Engineer: How does an antibody hold a site where a loop bearing proline and methionine lies among charged side chains? The target is ferrous iron transport protein A from Alphaproteobacteria.

Its sequence is: MTMDVSLQDMKPGDSARVVGFAKGERDYRQRLLAMGLTPGAEFSVTRVAPMGDPVEITVRNFTLTLRKAEAAILRAKRT

The starting antibody Fv is: VH: EVQLLESGGGLVQPGGSLRLSCAASGFTVSSNYMAWVRQAPGKGLEWVSLLSPEGDYKYYADSVKGRFTISRDNSKNTLFLQMNRLRVEDTAVYFCVRYSEGLRKAADLWGRGTLVTVSS VL: DIQMTQSPSTLSASVGDRVTMTCRASQTIFDDLAWYQQKPGKAPKLLIYQASKLASGIPSRFSGSGSGTEFTLTISSLQPDDVATYYCQQTGLDFTFGLGTKVEIK

Numbering is sequential along each chain. H: and L: mark the binder's heavy and light chains, and unprefixed residues are the target's.

Analyst: All structures and outcomes here are computed predictions, and real binding may differ.

Engineer: If the H:p.Tyr57Arg variant were made, would it be expected to lose grip?

Analyst: No, its predicted grip tightens. In CDR-H2, H:Tyr57 has no stable contact, whereas arginine, a long hydrogen-bond donor, reaches the Pro50 backbone. H:Tyr33 shifts its hydrogen bond from the Met51 backbone to that of Pro50, which H:Lys105 releases. This becomes the running best.

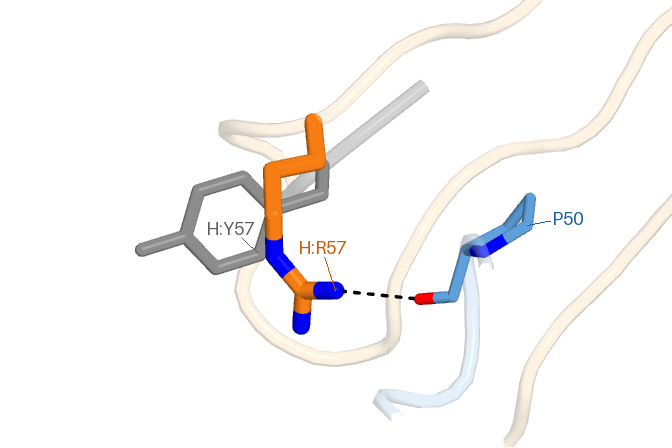
H:p.Tyr57Arg beside Pro50, with the old side chain gray, the new one orange and target residues blue. Each close-up shows one of several predicted models, with close polar atoms joined by dashes; the text counts only contacts that most of the models share.

Engineer: After H:p.Tyr99Ser/L:p.Asp31Asn, is modelled binding more or less avid?

Analyst: Far less avid, by prediction. H:Tyr99 in CDR-H3 lies against Met51, and L:Asp31 in CDR-L1 forms a salt bridge with Arg67. Removing a ring and a charge may weaken both contacts, but the variant cannot be placed reliably, so its interactions are unknown.

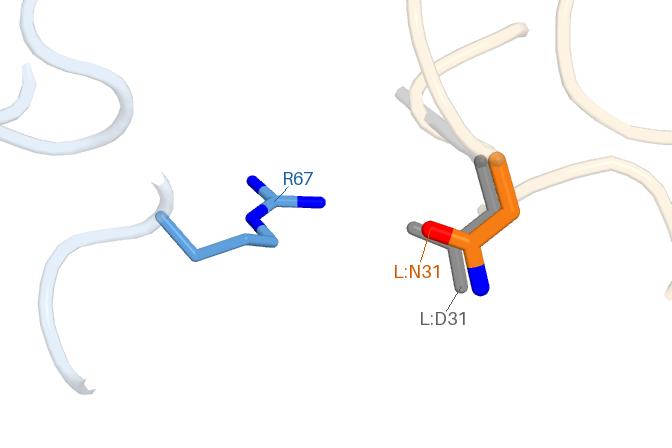
L:p.Asp31Asn near Arg67, with the variant overlaid on the earlier pose.

Engineer: Might H:p.Lys105Pro be expected to bind more poorly?

Analyst: No, predicted binding is similar. This CDR-H3 lysine touches Met51 and Asp53 and hydrogen-bonds to the Asp53 backbone, but sits near positive Arg67. Proline keeps only the Met51 contact, so relief from repulsion may offset the lost bond. Lysine stays.

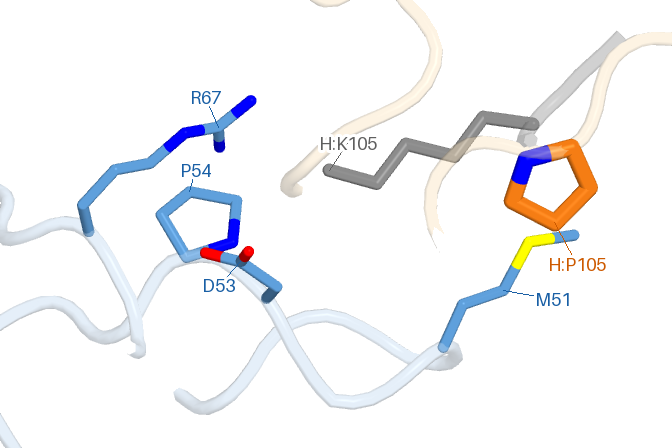
H:p.Lys105Pro with Met51, Asp53, Pro54 and Arg67.

Engineer: Would H:p.Ser52Arg/H:p.Arg104Gly loosen the predicted grip?

Analyst: No, it is expected to tighten. H:Ser52 in CDR-H2 has no lasting contact, while arginine hydrogen-bonds to the Ala49 and Pro50 backbone. H:Tyr33 and H:Arg57 give up their Pro50 bonds, and H:Arg57 now bonds to the Asp9 backbone and rests against Lys11. Position H:104 in CDR-H3 makes no stable contact either way. The contacts point to H:Arg52, though its effect is not isolated. Both substitutions carry forward.

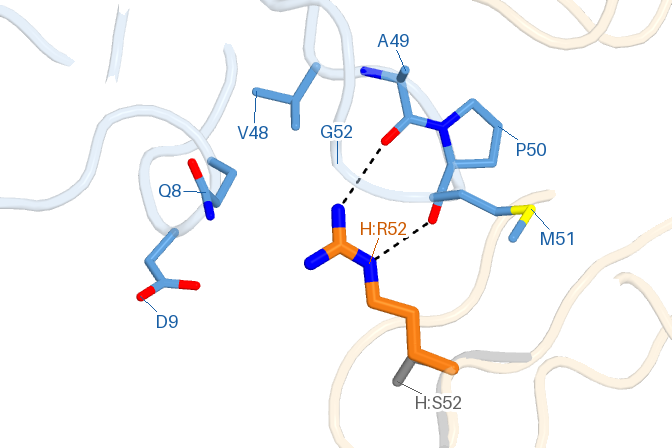
H:p.Ser52Arg near Asp9, Ala49 and Pro50, with the old binder overlaid on the new pose.

Engineer: With L:p.Leu93Trp, is computed binding more or less avid?

Analyst: Apparently neither; the prediction is about level. In CDR-L3, leucine lies against Arg47, Ala49, Pro54 and Glu56. Tryptophan adds Val55, and H:Arg52 gains a salt bridge to Asp9. However, Arg47 loses its hydrogen bond with the L:93 backbone and its salt bridge with L:Asp94. These changes may cancel, and the running best keeps leucine.

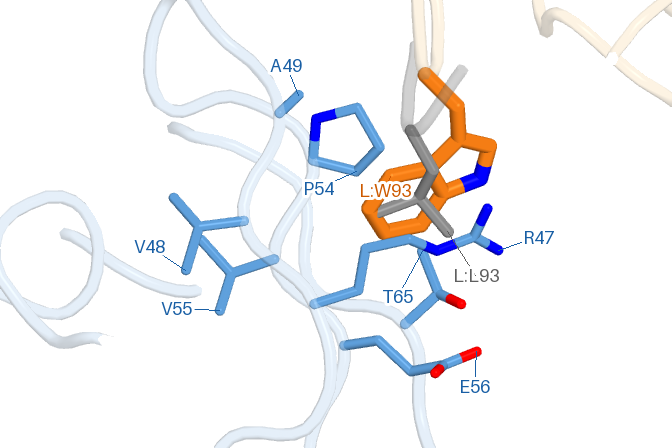
L:p.Leu93Trp with Arg47, Ala49, Pro54, Val55 and Glu56.

Engineer: Should we expect poorer binding from L:p.Asp31Glu?

Analyst: No, similar binding is expected. The longer glutamate only grazes Arg67, which suggests that the aspartate's salt bridge contributes little, perhaps because L:Asp32 also pairs with that arginine. The substitution is not kept.

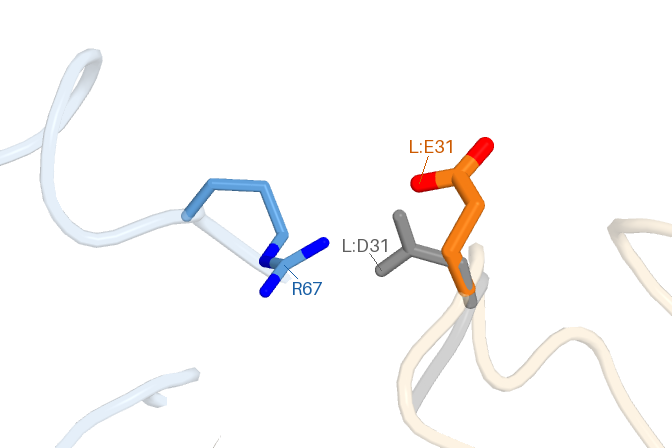
L:p.Asp31Glu beside Arg67.

Engineer: Would H:p.Tyr33Phe/L:p.Leu93Gly/L:p.Phe95Tyr be predicted to lose grip?

Analyst: Yes, its modelled grip loosens. H:Phe33 in CDR-H1 still meets Met51, and L:Tyr95 in CDR-L3 keeps its Pro50 and Met51 contacts while adding a bond to the Met51 backbone. Glycine at L:93 gives up leucine's packing and backbone bond, and the L:Asp94 bridge to Arg47 goes too. Lost nonpolar coverage is a plausible cause, though the substitutions cannot be separated. The running best stands.

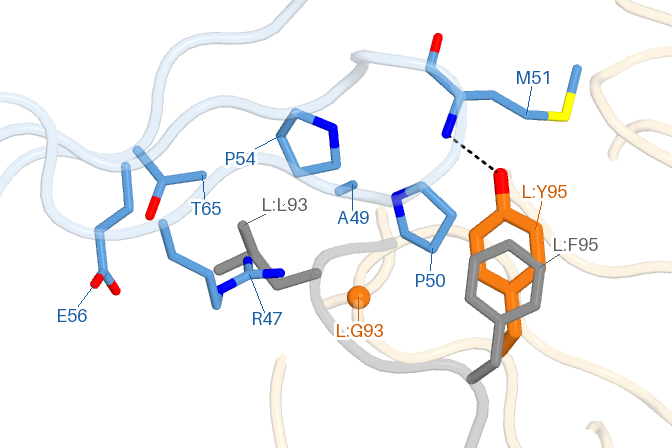
L:p.Leu93Gly/L:p.Phe95Tyr with Arg47, Pro50, Met51 and Pro54.

Engineer: After H:p.Arg57Leu/H:p.Tyr99Trp/H:p.Ser100Val, is predicted binding more or less avid?

Analyst: Much less avid, the prediction suggests. Leucine cannot reproduce the hydrogen bonds from H:Arg57 to the Asp9 and Met10 backbone, and it loses stable contact. In CDR-H3, H:Trp99 still rests on Met51 and H:Val100 brushes it as serine does, while H:Glu101 loses it. The missing arginine may matter most, but the bulkier neighbours could contribute. None is kept.

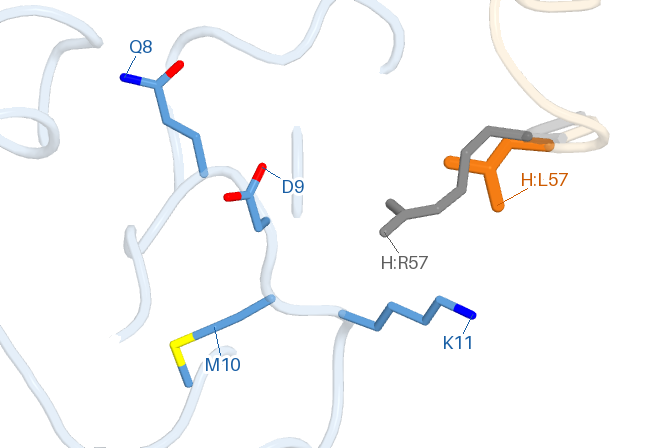
H:p.Arg57Leu beside Gln8, Asp9, Met10 and Lys11.

Engineer: Might H:p.Arg57Trp/L:p.Asp94Pro/L:p.Phe95Tyr be expected to bind more poorly?

Analyst: Yes, far poorer binding is expected. No trustworthy arrangement emerges, so only the old contacts offer clues. Tryptophan removes the guanidinium that holds the Asp9 and Met10 backbone, while proline removes the charge facing Arg47 and may distort CDR-L3. Tyrosine adds a hydroxyl to the ring beside Pro50 and Met51. The variant is set aside.

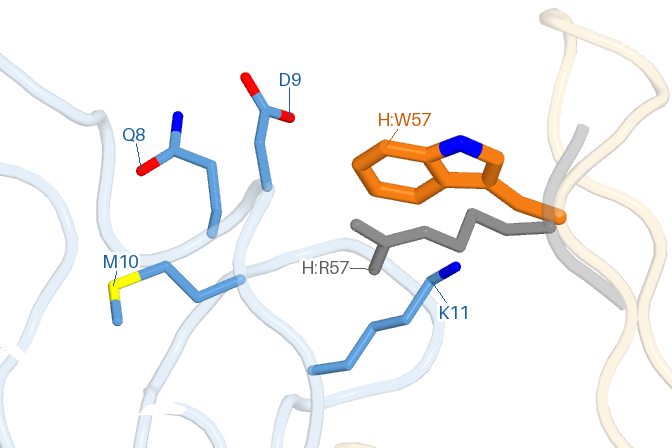
H:p.Arg57Trp near Asp9, Met10 and Lys11, with the variant overlaid on the earlier pose.

Engineer: Would H:p.Leu50Val cost any predicted grip?

Analyst: Yes, the computed grip loosens greatly. H:Leu50 in CDR-H2 presses against Pro50, which the shorter valine no longer holds. H:Arg52 also loses its bonds to the Ala49 and Pro50 backbone, and H:Arg57 leaves Lys11. Leucine therefore seems to seat the target loop for its neighbours, and it stays.

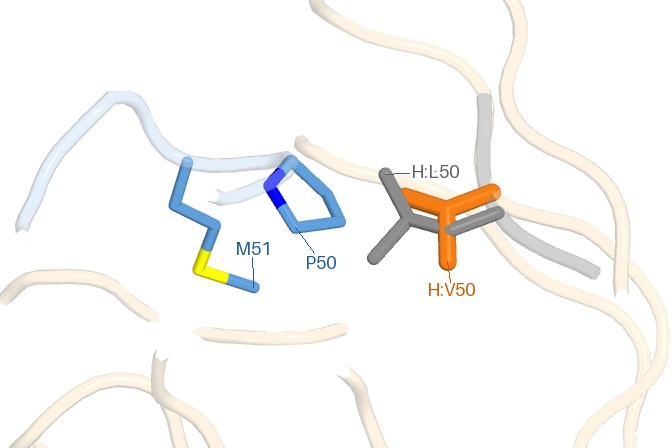
H:p.Leu50Val with Pro50 and Met51.

Engineer: With H:p.Tyr33Ile/L:p.Asp32Gln/L:p.Leu93Phe, is modelled binding more or less avid?

Analyst: Far less avid, as modelled. H:Ile33 still contacts Met51, and L:Phe93 covers more surface but lacks the backbone bond to Arg47. In CDR-L1, L:Gln32 trades the Arg67 salt bridge for simple contact and a bond to the Asp53 backbone. H:Arg52 loses its Ala49 bond, and H:Arg57 leaves Asp9. These polar losses may outweigh the wider packing. Nothing carries forward.

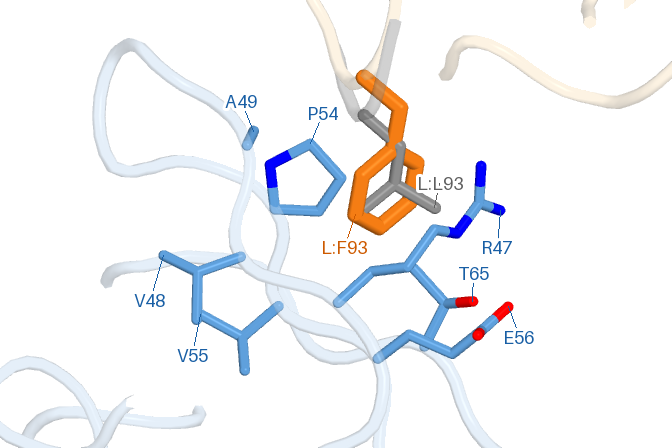
L:p.Leu93Phe with Arg47, Val48, Pro54, Val55 and Thr65.

Engineer: Is poorer binding expected from H:p.Tyr99His/L:p.Gly92Thr/L:p.Leu93Trp?

Analyst: No, it is predicted to bind better. H:His99 keeps the Met51 contact. In CDR-L3, L:Thr92 settles against Pro54, which glycine only skims, and L:Trp93 adds Val48 and Val55. As with tryptophan alone, H:Arg52 pairs with Asp9 while Arg47 loses its hydrogen bond and salt bridge. Since that earlier round is neutral, the gain probably needs threonine, histidine or both, perhaps together with tryptophan. This becomes the running best.

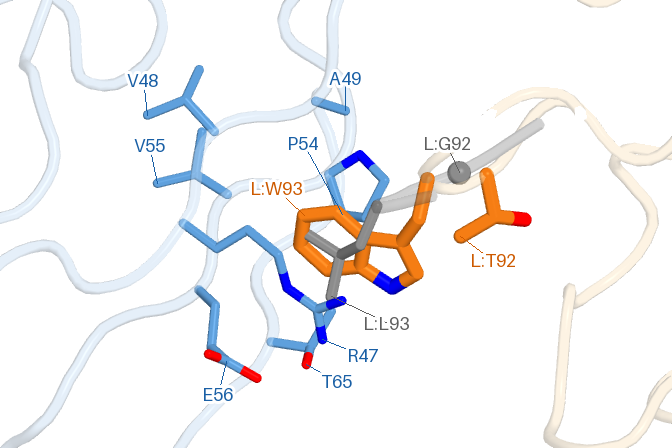
L:p.Gly92Thr/L:p.Leu93Trp with Arg47, Val48, Pro54 and Val55.

Engineer: If H:p.Arg52Pro/L:p.Asp32Pro/L:p.Phe95Leu were made, would its expected grip slip?

Analyst: Yes, the predicted grip weakens sharply. H:Arg52 bonds to the backbone of Gln8, Ala49 and Pro50 and pairs with Asp9, whereas proline merely brushes Pro50. L:Pro32 loses Arg67, and L:Leu95 keeps Met51 but not Pro50. The H:Arg57 hydrogen bonds and a bridge from H:Glu101 to Lys68 also vanish. Any of these losses could contribute, and the running best stands.

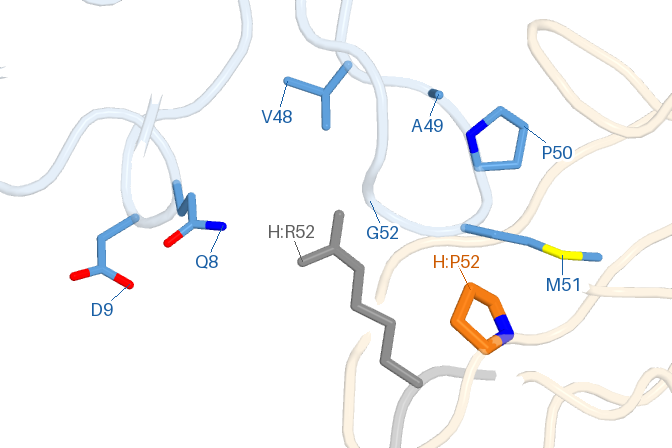
H:p.Arg52Pro near Gln8, Asp9, Ala49 and Pro50.

Engineer: After L:p.Asp32Leu/L:p.Thr91His, is computed binding more or less avid?

Analyst: Apparently neither; predicted binding hardly moves. L:Leu32 lies against Asp53 and Arg67, and L:Asp31 takes over the Arg67 salt bridge, which may compensate. L:His91 in CDR-L3 stays marginal, like threonine. H:Lys105 loses its bonds to Asp53, and H:Leu50 loses Pro50; given the valine result, the contacts do not explain why that is tolerated. Neither substitution is kept.

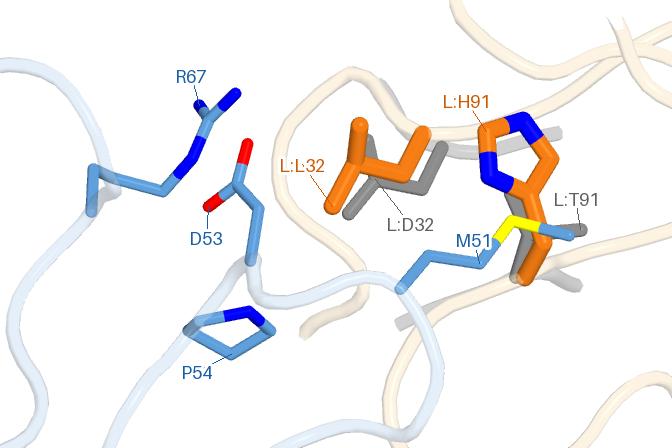
L:p.Asp32Leu/L:p.Thr91His with Met51, Asp53, Pro54 and Arg67.

Engineer: Might H:p.Tyr33Phe/H:p.Glu101Ile be expected to bind more poorly?

Analyst: Yes, poorer binding is expected. H:Phe33 retains Met51, but isoleucine in CDR-H3 exchanges the Lys68 salt bridge for a glancing contact with Met51, and L:Trp93 loses Val48. The lost charge pair is a plausible cause, although the tyrosine hydroxyl may also matter. The running best is unchanged.

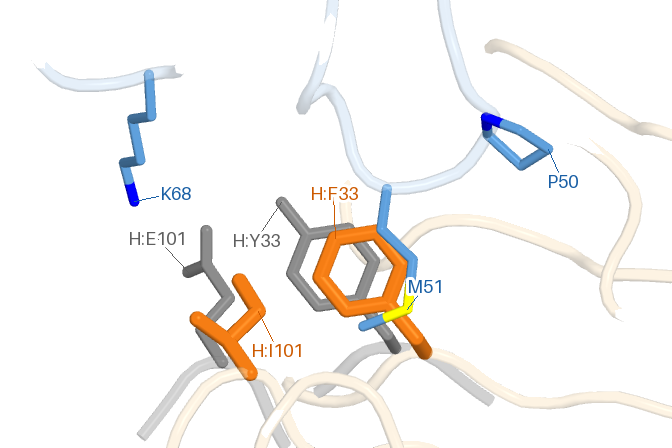
H:p.Tyr33Phe/H:p.Glu101Ile with Pro50, Met51 and Lys68.

Engineer: Which design comes out best overall?

Analyst: The one carrying H:p.Ser52Arg/H:p.Tyr57Arg/H:p.Tyr99His/H:p.Arg104Gly/L:p.Gly92Thr/L:p.Leu93Trp. It is predicted to bind far better than the start, with moderate confidence in its interface.

Its sequence is: VH: EVQLLESGGGLVQPGGSLRLSCAASGFTVSSNYMAWVRQAPGKGLEWVSLLRPEGDRKYYADSVKGRFTISRDNSKNTLFLQMNRLRVEDTAVYFCVRHSEGLGKAADLWGRGTLVTVSS VL: DIQMTQSPSTLSASVGDRVTMTCRASQTIFDDLAWYQQKPGKAPKLLIYQASKLASGIPSRFSGSGSGTEFTLTISSLQPDDVATYYCQQTTWDFTFGLGTKVEIK

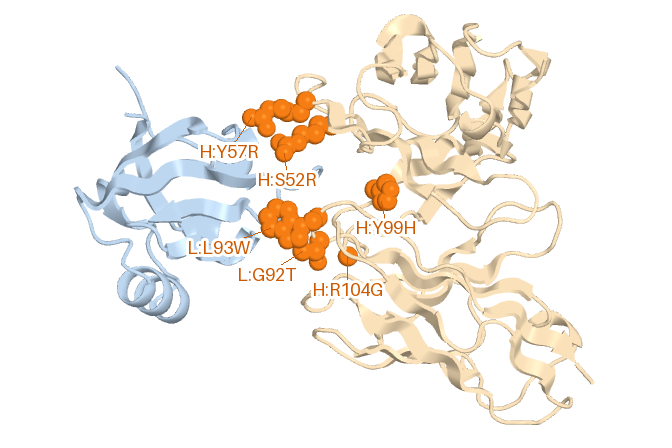
The whole final complex, with the target pale blue, the binder pale orange and side chains that differ from the start as orange spheres.

Engineer: What does this target want from a binder?

Analyst: The predictions favor a snug, largely aromatic and aliphatic cradle for Pro50 and Met51. H:Trp47, H:Leu50 and H:Tyr59 meet the proline, H:Tyr33 and H:His99 meet the methionine, and L:Phe95 touches both. They also favor arginines at H:52 and H:57, donating hydrogen bonds to the target backbone at Gln8 to Met10, Ala49 and Pro50. Around Pro54, they favor a large nonpolar side chain at L:93, with threonine beside it at L:92.

Acidic residues suit the positive side chains, with H:Glu101 facing Lys68 and an aspartate at L:31 or L:32 facing Arg67. Positions L:31 and H:105 appear tolerant. The clearest thing to avoid is shortening H:Leu50. Replacing either CDR-H2 arginine, H:Tyr33 or H:Glu101, or stripping L:93 to glycine, also accompanies weaker predicted binding, though that evidence comes only from combined substitutions.